Side-chain replacements in an antibody Fv against ZapC

The surface covered by this antibody Fv on the cell division protein ZapC from Paraglaciecola was largely helical, with contributions from strands and loops. It mixed hydrophobic side chains with acidic ones. All structures and binding outcomes described here were predicted by computer, not measured.

Target sequence: MSDWYWFSENRQLMLSMGEEWQCTTAYGQQQIIDLPKSQQLFNLSDMECYLLLAEHLVASGGQFSDAQLTHILINATAATMFHKPVSPKSWFLDEIESFGFHHRLARVVNKFNTGVVLVLTDEHNLATCMLISSKLQLNENKFLRQFDLIKLAKNRLEPLLAETSSQLTA

Starting design: VH: QVQLVQSGAEVKKPGASVKVSCKAFGYTFIFSPIHWVRQAPGQGLEWVGWIIIKSGYARYAQKFQGRVTMTRDTSISTAYMELSRLRSDDTAVYYCARGPPFPLFYPGPYWGQGTMVTVSS VL: DIQMTQSPSSVSASVGDRVTIACQASQSISYSLNWYQQRPGKAPQLLIYKASRLQSGVPSRFSGSGSGTDFTLTINSLQPEDFATYYCQQNNLLPPTFGGGTKLEIK

In silico complex, binder last:
């Protein structure tokens, strides 16, 4: 296996994947607990997180390209391992009667739009989610970008079935 | 040094099953998927399926769905492919290949030596 | 499934020649294309990944180019050990699929 490691550049969390491949994560100094001061090995816990999420996304039946999967998984792993806790913001989104998620994927909806999220952590009544669609308008003045986190009551999550990945290929 | 060592050649009759093993050396077995690829005599390469070793989740090419099962035993770093209800057009060399953690969807760069499976009446 | 079409199916060339092999995908695969070399009786060996990146240990006379649907493997200054069959393979979507192969014969 190539030597993979986390590092920081221009206050952004980065992953080196060997062979001079690098990925800039969506997360910088403001989102991350402790940006690496030097190279930090992509360790067993990082790999286990990555592989668990990879299995869910592949099993979902979604049509993810390998590039989309890689980008989603790197950011999801980074968020799981490094992101500061976020506060609940359920009131931005509509309640769902038959709520839940399917292979960690869910749709969220409000009067402005819909979005697709990946569930990173699952607690009693709350889930920390990462937006994997391109943008989610929360109200007139606020929006989430791809890979931004939002913590939600689980009754805001609508289970997502197999069509969604092709719509994420923007 | 990464190495994949496969079980020996098999001769089977139509309707039988075959189970090919692939033992991995020189890397952390659970970190990389294993792909299975076959090649009929004089023909090109054909993907049979793959398995995420950590979980055991496997996915197969459509034409093999229902006849192939891929498993592993992490305690001995060994992956398996079992093909049932064999027919003469299943005669091929079957390769295992170590895929990288990224990208998930390609076999290699490391391949086993291949296992010849001959199906004849 | 994404269909991969290779051409030519075979080619004869002399040592020192420049040889090109083409591969076409039935839909865009971006840069998710690999090239393999297979010598008779041996397992395939990865030459090029991600359309143009040389695998470690592969001689620099091999190069790959292209994106989207059209890809090319080039061998500059052909050597006797380059006698083999070459396959392209896409890994953009599951299932990964291979081209039909190009047999390179050295005169």
């Amino acid at each position: 296996m190539s030597d993979w490691y986390w590092f920081s550049e221009n206050r952004q969390l980065m992953l080196s994947m060997g062979e001079e491949w690098q990925c800039t994560t969506a997360y910088g100094q403001q989102q991350i607990i402790d940006l690496p001061k030097s190279q930090q090995l992509f360790n067993l816990s990082d790999m286990e997180c990555y592989l668990l999420l990879a299995e869910h996304l592949v099993a979902s039946g979604g049509q993810f390209s390998d590039a989309q999967l890689t980008h989603i998984l790197i950011n999801a792993t980074a968020a799981t391992m490094f992101h500061k806790p976020v506060s609940p913001k359920s009131w931005f989104l509509d309640e769902i009667e038959s709520f839940g998620f399917h292979h960690r994927l869910a749709r969220v909806v409000n009067k402005f739009n819909t979005g697709v999220v990946l569930v990173l952590t699952d607690e009693h009544n709350l889930a920390t989610c990462m937006l994997i669609s391109s943008k989610l308008q929360l109200n007139e003045n606020k929006f989430l970008r791809q890979f931004d986190l939002i913590k939600l009551a689980k009754n805001r999550l609508e289970p997502l079935l197999a069509e969604t990945s092709s719509q994420l290929t923007a | 040094q990464v190495q994949l060592v496969q079980s020996g050649a098999e001769v089977k009759k139509p309707g039988a099953s075959v189970k090919v093993s692939c033992k991995a050396f020189g890397y952390t077995f659970i970190f990389s998927p294993i792909h299975w690829v076959r090649q009929a005599p004089g023909q090109g390469l054909e993907w049979v399926g793959w398995i995420i070793i950590k979980s055991g989740y496997a996915r197969y090419a459509q034409k093999f769905q229902g006849r192939v099962t891929m498993t592993r035993d992490t305690s001995i770093s060994t992956a398996y492919m079992e093909l049932s209800r064999l027919r003469s057009d299943d005669t091929a060399v079957y390769y295992c290949a170590r895929g990288p953690p990224f990208p998930l969807f390609y076999p290699g760069p490391y391949w086993g030596q291949g296992t010849m499976v001959t199906v004849s009446s | 499934d994404i269909q991969m079409t290779q051409s030519p199916s075979s080619v004869s060339a002399s040592v020192g020649d420049r040889v090109t092999i083409a591969c076409q995908a039935s839909q865009s695969i971006s840069y998710s294309l690999n090239w393999y070399q297979q010598r008779p009786g041996k397992a395939p060996q990865l030459l090029i990944y991600k359309a143009s990146r040389l695998q470690s240990g592969v001689p620099s006379r091999f190069s790959g180019s292209g994106s989207g649907t059209d890809f090319t493997l080039t061998i500059n200054s052909l050597q006797p050990e380059d006698f083999a069959t070459y396959y392209c393979q896409q890994n953009n979507l599951l299932p990964p699929t291979f081209g039909g192969g190009t047999k390179l014969e050295i005169k």

Binder residues carry the prefix H: (heavy chain) or L: (light chain), and target residues carry none. Numbering is sequential along each chain. Each mutant was made from, and compared with, the best design so far, called the parent.

The binder bearing H:Leu104Asn in CDR-H3 and L:Tyr49Phe in the framework was predicted to fall far below the parent. The backbone of H:Leu104 had hydrogen-bonded to Asp66, and L:Tyr49 had bonded to Glu19. The mutant could not be placed reliably on ZapC, so neither the lost leucine nor the lost hydroxyl could be singled out.

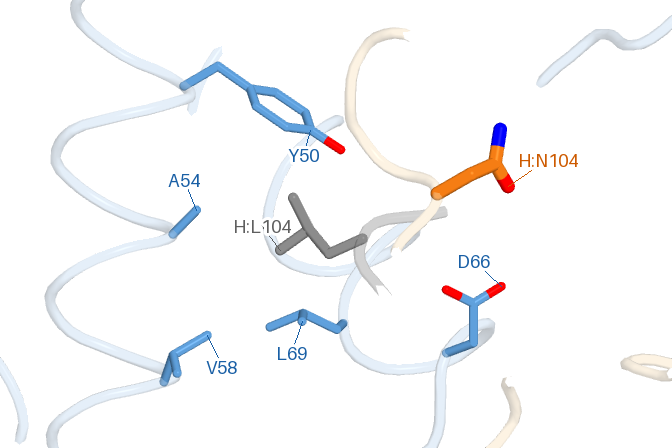
H:Leu104Asn is shown with the old side chain gray, the new one orange, and target residues Tyr50, Ala54, Val58, Asp66 and Leu69 blue. Here and below, any dashes link polar atoms that lie close in one sampled model; the text counts only contacts that most of the models share.

H:Ser32His in CDR-H1 with H:Pro103Ser in CDR-H3 made for a better predicted binder, which became the parent. H:Pro103 had rested against Asp66, whereas serine hydrogen-bonded to it, plausibly a better match for an acidic residue. Neither residue at H:32 made steady contact, although a contribution could not be excluded. The gain came despite the loss of the salt bridge from H:Lys54 to Glu48 and of packing between H:Phe102 and Tyr50.

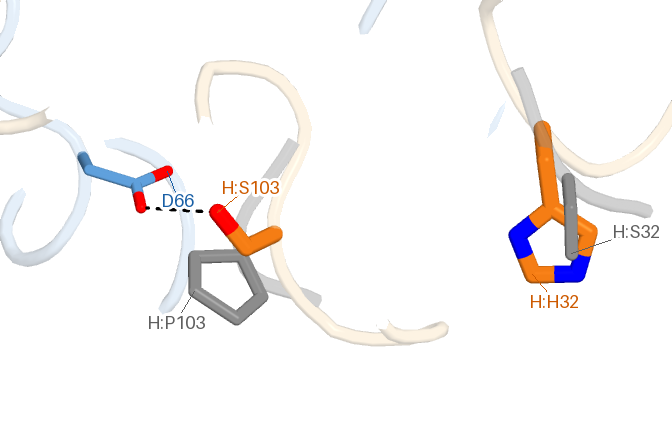
H:Pro103Ser and H:Ser32His are shown with Asp66.

The mutant with H:Tyr57Ile in CDR-H2 and H:Leu104Ile was a far weaker predicted binder than the parent. H:Tyr57 had lain against Ala59, while H:Leu104 had only brushed Ala54, Val58, Asp66 and Leu69. No dependable complex emerged to show whether either branched side chain fitted.

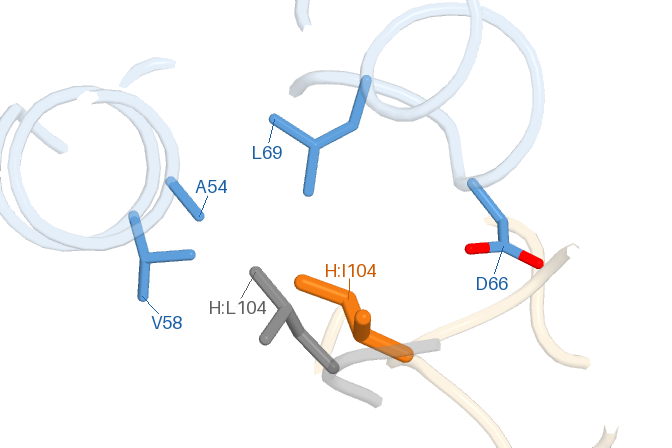
H:Leu104Ile is shown with Ala54, Val58, Asp66 and Leu69.

The binder bearing H:Ile52Ser in CDR-H2 and H:Pro101Leu in CDR-H3 greatly underperformed the parent in the prediction. H:Ile52 had packed against Glu55, and H:Pro101 against Met1 and Trp4. The mutant's placement was uncertain, but lost hydrophobic bulk or lost loop rigidity may have been responsible.

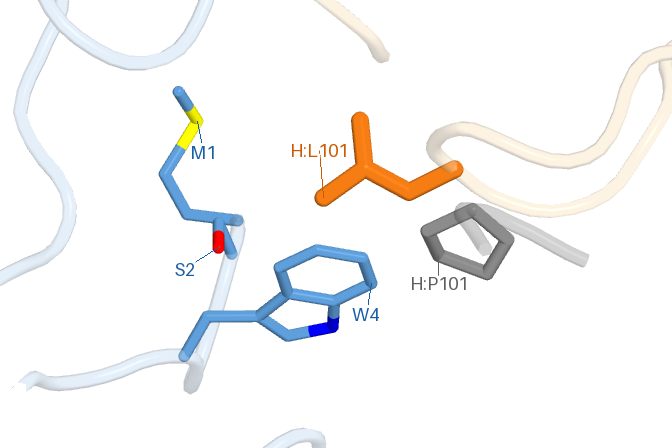
H:Pro101Leu is shown with Met1, Ser2 and Trp4.

H:Ile30Arg in CDR-H1 with H:Phe105Leu in CDR-H3 made for a much worse modelled binder. Arginine grazed Leu51 as isoleucine had, and leucine retained the phenylalanine's contacts with Asp66 and Leu69. L:Leu93 shifted from Ser65 to Gln63, and the H:Lys54 salt bridge returned. These contacts did not explain so large a drop.

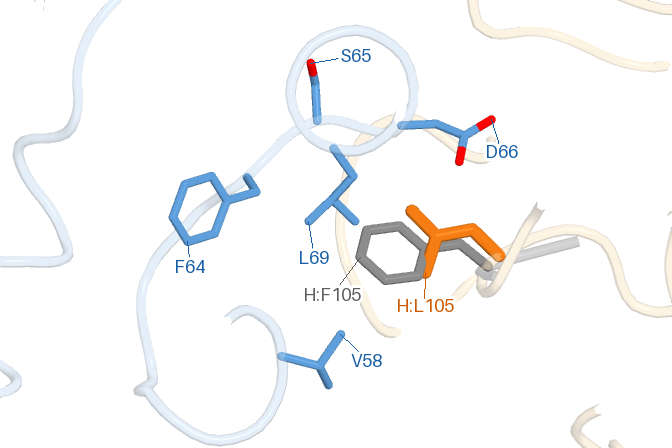
H:Phe105Leu is shown with Val58, Asp66 and Leu69.

The H:Phe105Met and L:Tyr49Phe mutant was computed to bind more weakly than the parent. Methionine kept Asp66 and Leu69 and added Ser65, which L:Leu93 lost, while a faint contact between L:49 and Glu19 disappeared. A flexible side chain may have substituted poorly for the ring at H:105, though its effect was not isolated.

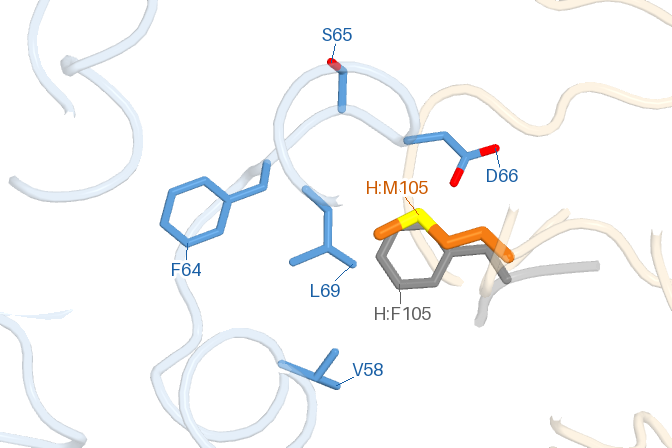
H:Phe105Met is shown with Ser65, Asp66 and Leu69.

The binder bearing H:Lys54Asp and H:Ser55Tyr, both in CDR-H2, was predicted to underperform the parent. Both original residues had engaged Glu55, the serine with a backbone hydrogen bond. Tyrosine instead bonded to the Glu48 backbone and lay against Leu51 and Leu52, while aspartate only skimmed Glu48 and Leu51. Leaving Glu55, or bringing a negative charge near glutamates, could have outweighed the new packing.

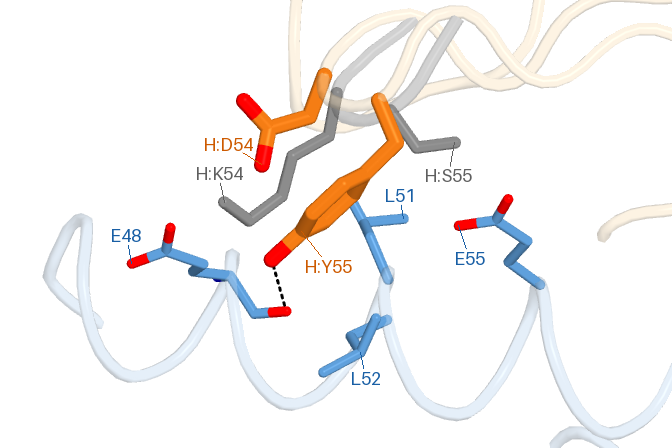
H:Lys54Asp and H:Ser55Tyr are shown with Glu48, Leu51, Leu52 and Glu55, the parent superposed on the mutant.

L:Leu94Gly in CDR-L3 made for a worse predicted binder. Leucine had lightly touched Val58, and glycine made no steady contact, although H:Arg59 gained packing there. The original contact was so slight that leucine may have mattered more as support for its loop.

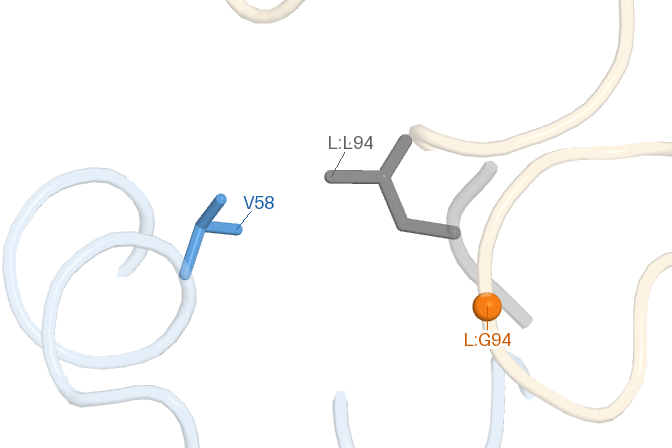
L:Leu94Gly is shown with Val58.

The mutant combining H:Phe31Tyr in CDR-H1 with H:Pro101Ser was a far weaker binder than the parent in the model. Tyrosine kept Leu44 and Met47 but lost Leu51. Serine stayed against Trp4 and hydrogen-bonded to it, but lost Met1. Both replacements brought hydroxyls to a largely nonpolar patch, where shedding water may have been costly.

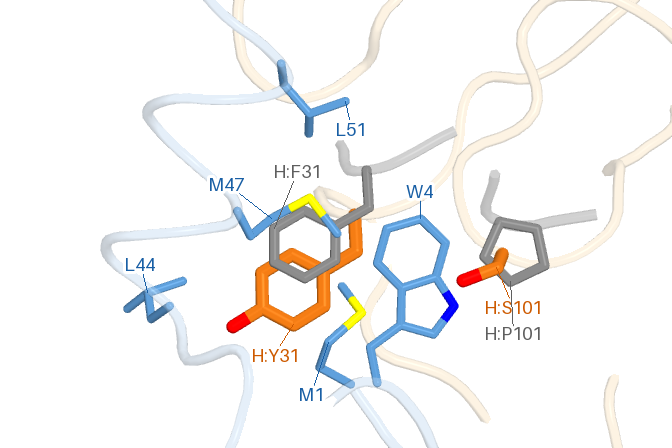
H:Phe31Tyr and H:Pro101Ser are shown with Met1, Trp4, Leu44, Met47 and Leu51.

The binder bearing H:Phe31Leu alone was predicted to outperform the parent and was carried forward. Phenylalanine had covered Leu44, Met47 and Leu51, whereas leucine settled against Trp4. H:Thr28 and H:Ile30 now reached Met47 and H:Leu104 packed against Leu69, although L:Leu93 left Ser65. The smaller, still hydrophobic side chain apparently let neighbouring residues approach more closely.

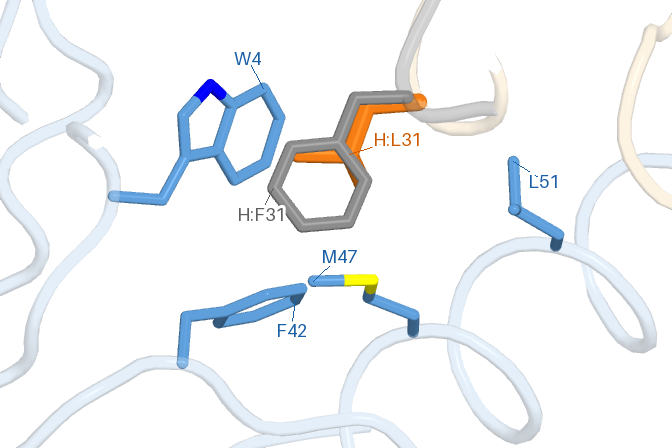
H:Phe31Leu is shown with Trp4, Phe42, Met47 and Leu51, the parent superposed on the mutant.

H:Ile52His made for a far worse predicted binder. Isoleucine had fitted against Leu51 and Glu55, and with histidine no reliable binding arrangement was found. Together with the earlier serine mutant, this suggested a need for aliphatic bulk at H:52.

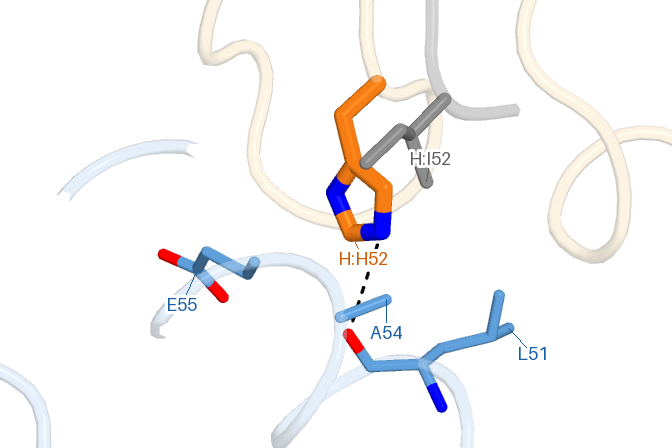
H:Ile52His is shown with Leu51, Ala54 and Glu55.

The H:Leu31Val and H:Leu104His mutant was computed to bind far more weakly than the parent. H:Leu31 had contacted Trp4, and H:Leu104 had combined packing against Leu69 with a backbone bond to Asp66. The new complex was too uncertain to interpret, though valine's shorter reach and histidine's polarity were both possible causes.

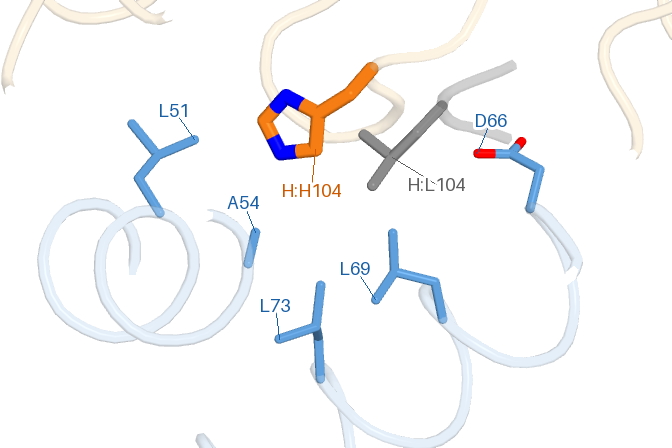
H:Leu104His is shown with Leu51, Ala54, Asp66, Leu69 and Leu73.

The binder bearing H:Leu31Tyr and H:Phe105Leu fell far short of the parent in the prediction. Tyrosine exchanged Trp4 for Leu44 and Met47, and the packing gained by H:Thr28, H:Ile30 and H:Leu104 vanished. H:Leu105 still met Asp66 and Leu69 but lacked the parent's backbone bond to Asp66. Either replacement could have caused the decline.

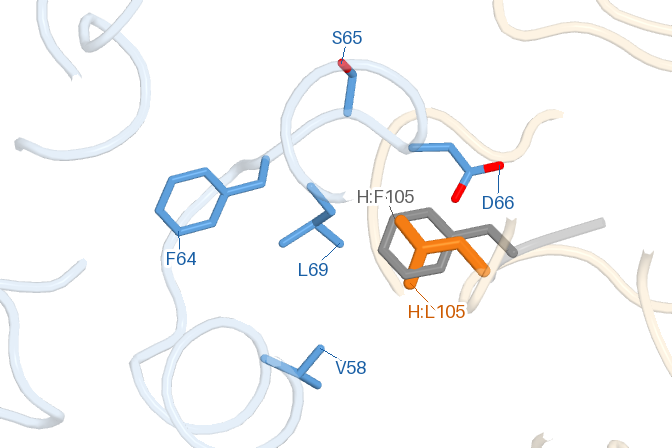
H:Phe105Leu is shown with Val58, Asp66 and Leu69.

H:Ile52His with L:Leu93Ile in CDR-L3 made for a much worse modelled binder. In the parent, H:Ile52 lay against Leu51 and Glu55, and L:Leu93 grazed Gln63, Phe64 and Ser65. The mutant had no well-defined position on ZapC. Histidine alone had done the same, so the effect of L:Leu93Ile remained unknown.

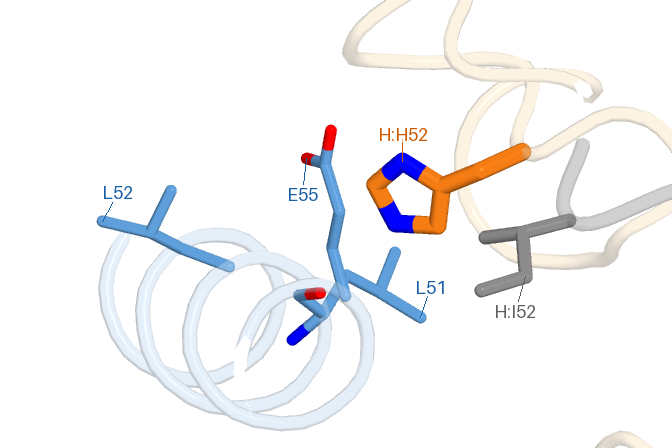
H:Ile52His is shown with Leu51, Leu52 and Glu55.

The L:Leu94Val mutant was a far weaker predicted binder than the parent. The light contact with Val58 disappeared, as did the backbone bond from H:Phe105 to Asp66. As with glycine, the shorter residue may have failed to support the surrounding loops.

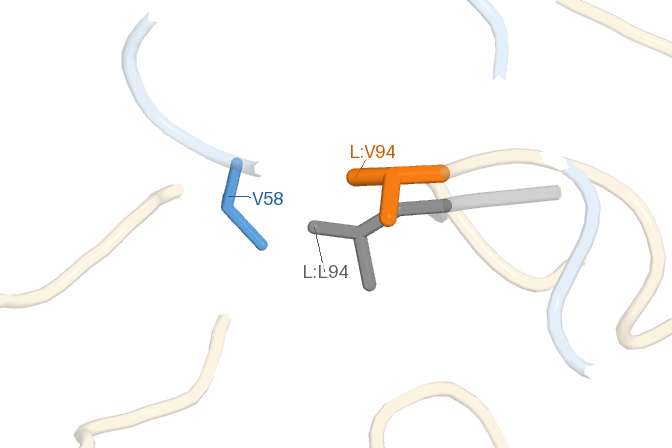
L:Leu94Val is shown with Val58.

The binder bearing H:Ser103Asn was predicted to trail the parent by a wide margin. Asparagine preserved the hydrogen bond to Asp66, but H:Thr28 and H:Ile30 lost Met47, and H:Phe102 took over from H:Leu31 at Trp4. The larger side chain may have kept its bond at the cost of displacing CDR-H1.

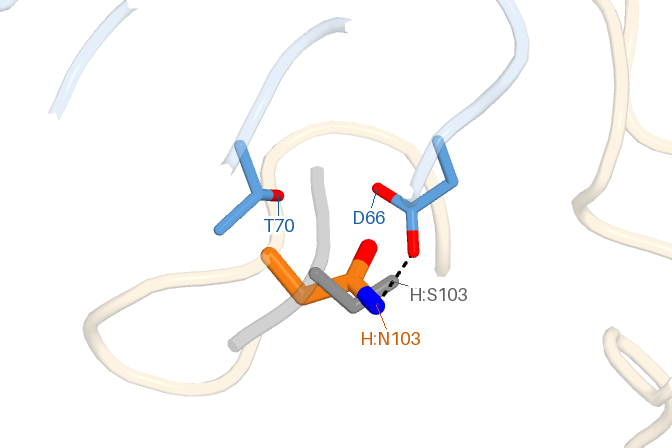
H:Ser103Asn is shown with Asp66 and Thr70.

H:Pro100Asn in CDR-H3 with L:Tyr31Ser in CDR-L1 made for a far better predicted binder, and both were retained. Neither original residue had made steady contact, nor did the serine, and asparagine only brushed Trp21. However, H:Pro101 regained Met47 and a backbone bond to Tyr50, and H:Lys54 packed against Glu48. H:Thr28 and H:Ile30 left Met47, and H:Arg98 lost a salt bridge to Glu19. Removing the proline may have let CDR-H3 settle better, but the replacements were not tested separately.

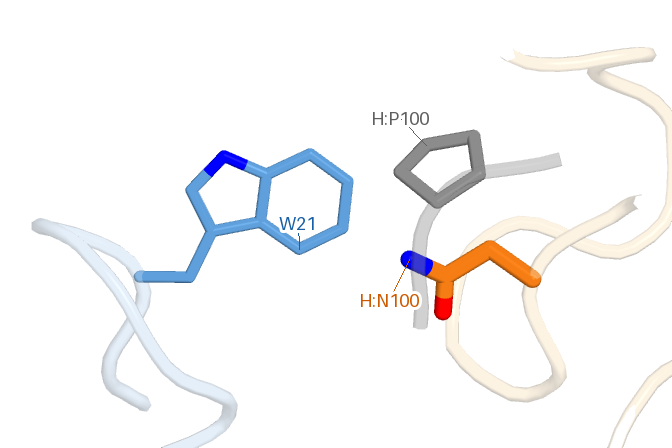
H:Pro100Asn is shown with Trp21, the parent superposed on the mutant.

This mutant was the best overall and was predicted to bind far better than the starting design, in a confidently modelled complex. It carried H:Phe31Leu, H:Ser32His, H:Pro100Asn, H:Pro103Ser and L:Tyr31Ser.

Final design: VH: QVQLVQSGAEVKKPGASVKVSCKAFGYTFILHPIHWVRQAPGQGLEWVGWIIIKSGYARYAQKFQGRVTMTRDTSISTAYMELSRLRSDDTAVYYCARGNPFSLFYPGPYWGQGTMVTVSS VL: DIQMTQSPSSVSASVGDRVTIACQASQSISSSLNWYQQRPGKAPQLLIYKASRLQSGVPSRFSGSGSGTDFTLTINSLQPEDFATYYCQQNNLLPPTFGGGTKLEIK

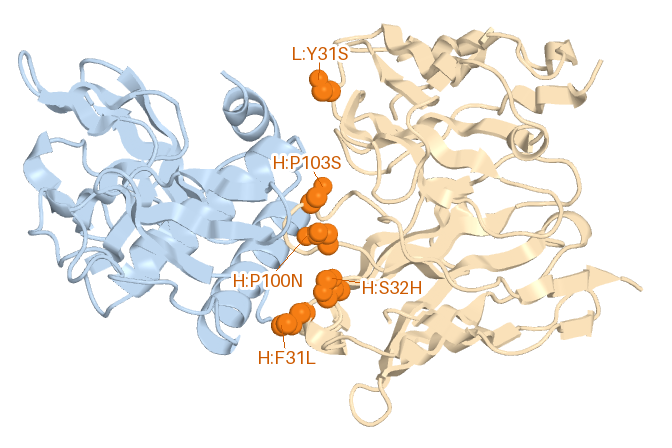
The final complex is shown with ZapC pale blue, the binder pale orange and the replaced side chains as orange spheres.

The predictions favored a binder that surrounded Asp66 with hydrogen bonds, from H:Ser103, L:Asn91 and the backbones of H:Leu104, H:Phe105 and L:Asn92. H:Phe102, never varied, occupied a hydrophobic site including Trp4, Trp21, Phe42, Tyr50 and Ile74, while CDR-H2 covered the helix from Glu48 to Ala59. Single replacements supported leucine at H:31 and L:94, aliphatic isoleucine at H:52, and a small hydrogen-bond donor at H:103. Evidence from pairs was less direct, but favored H:Asn100 with L:Ser31 and keeping H:Lys54, H:Ser55, H:Tyr57, H:Pro101, H:Leu104 and aromatic H:Phe105. The predictions disfavored aromatic rings at H:31, polar residues at H:52, a larger amide at H:103 and shorter side chains at L:94.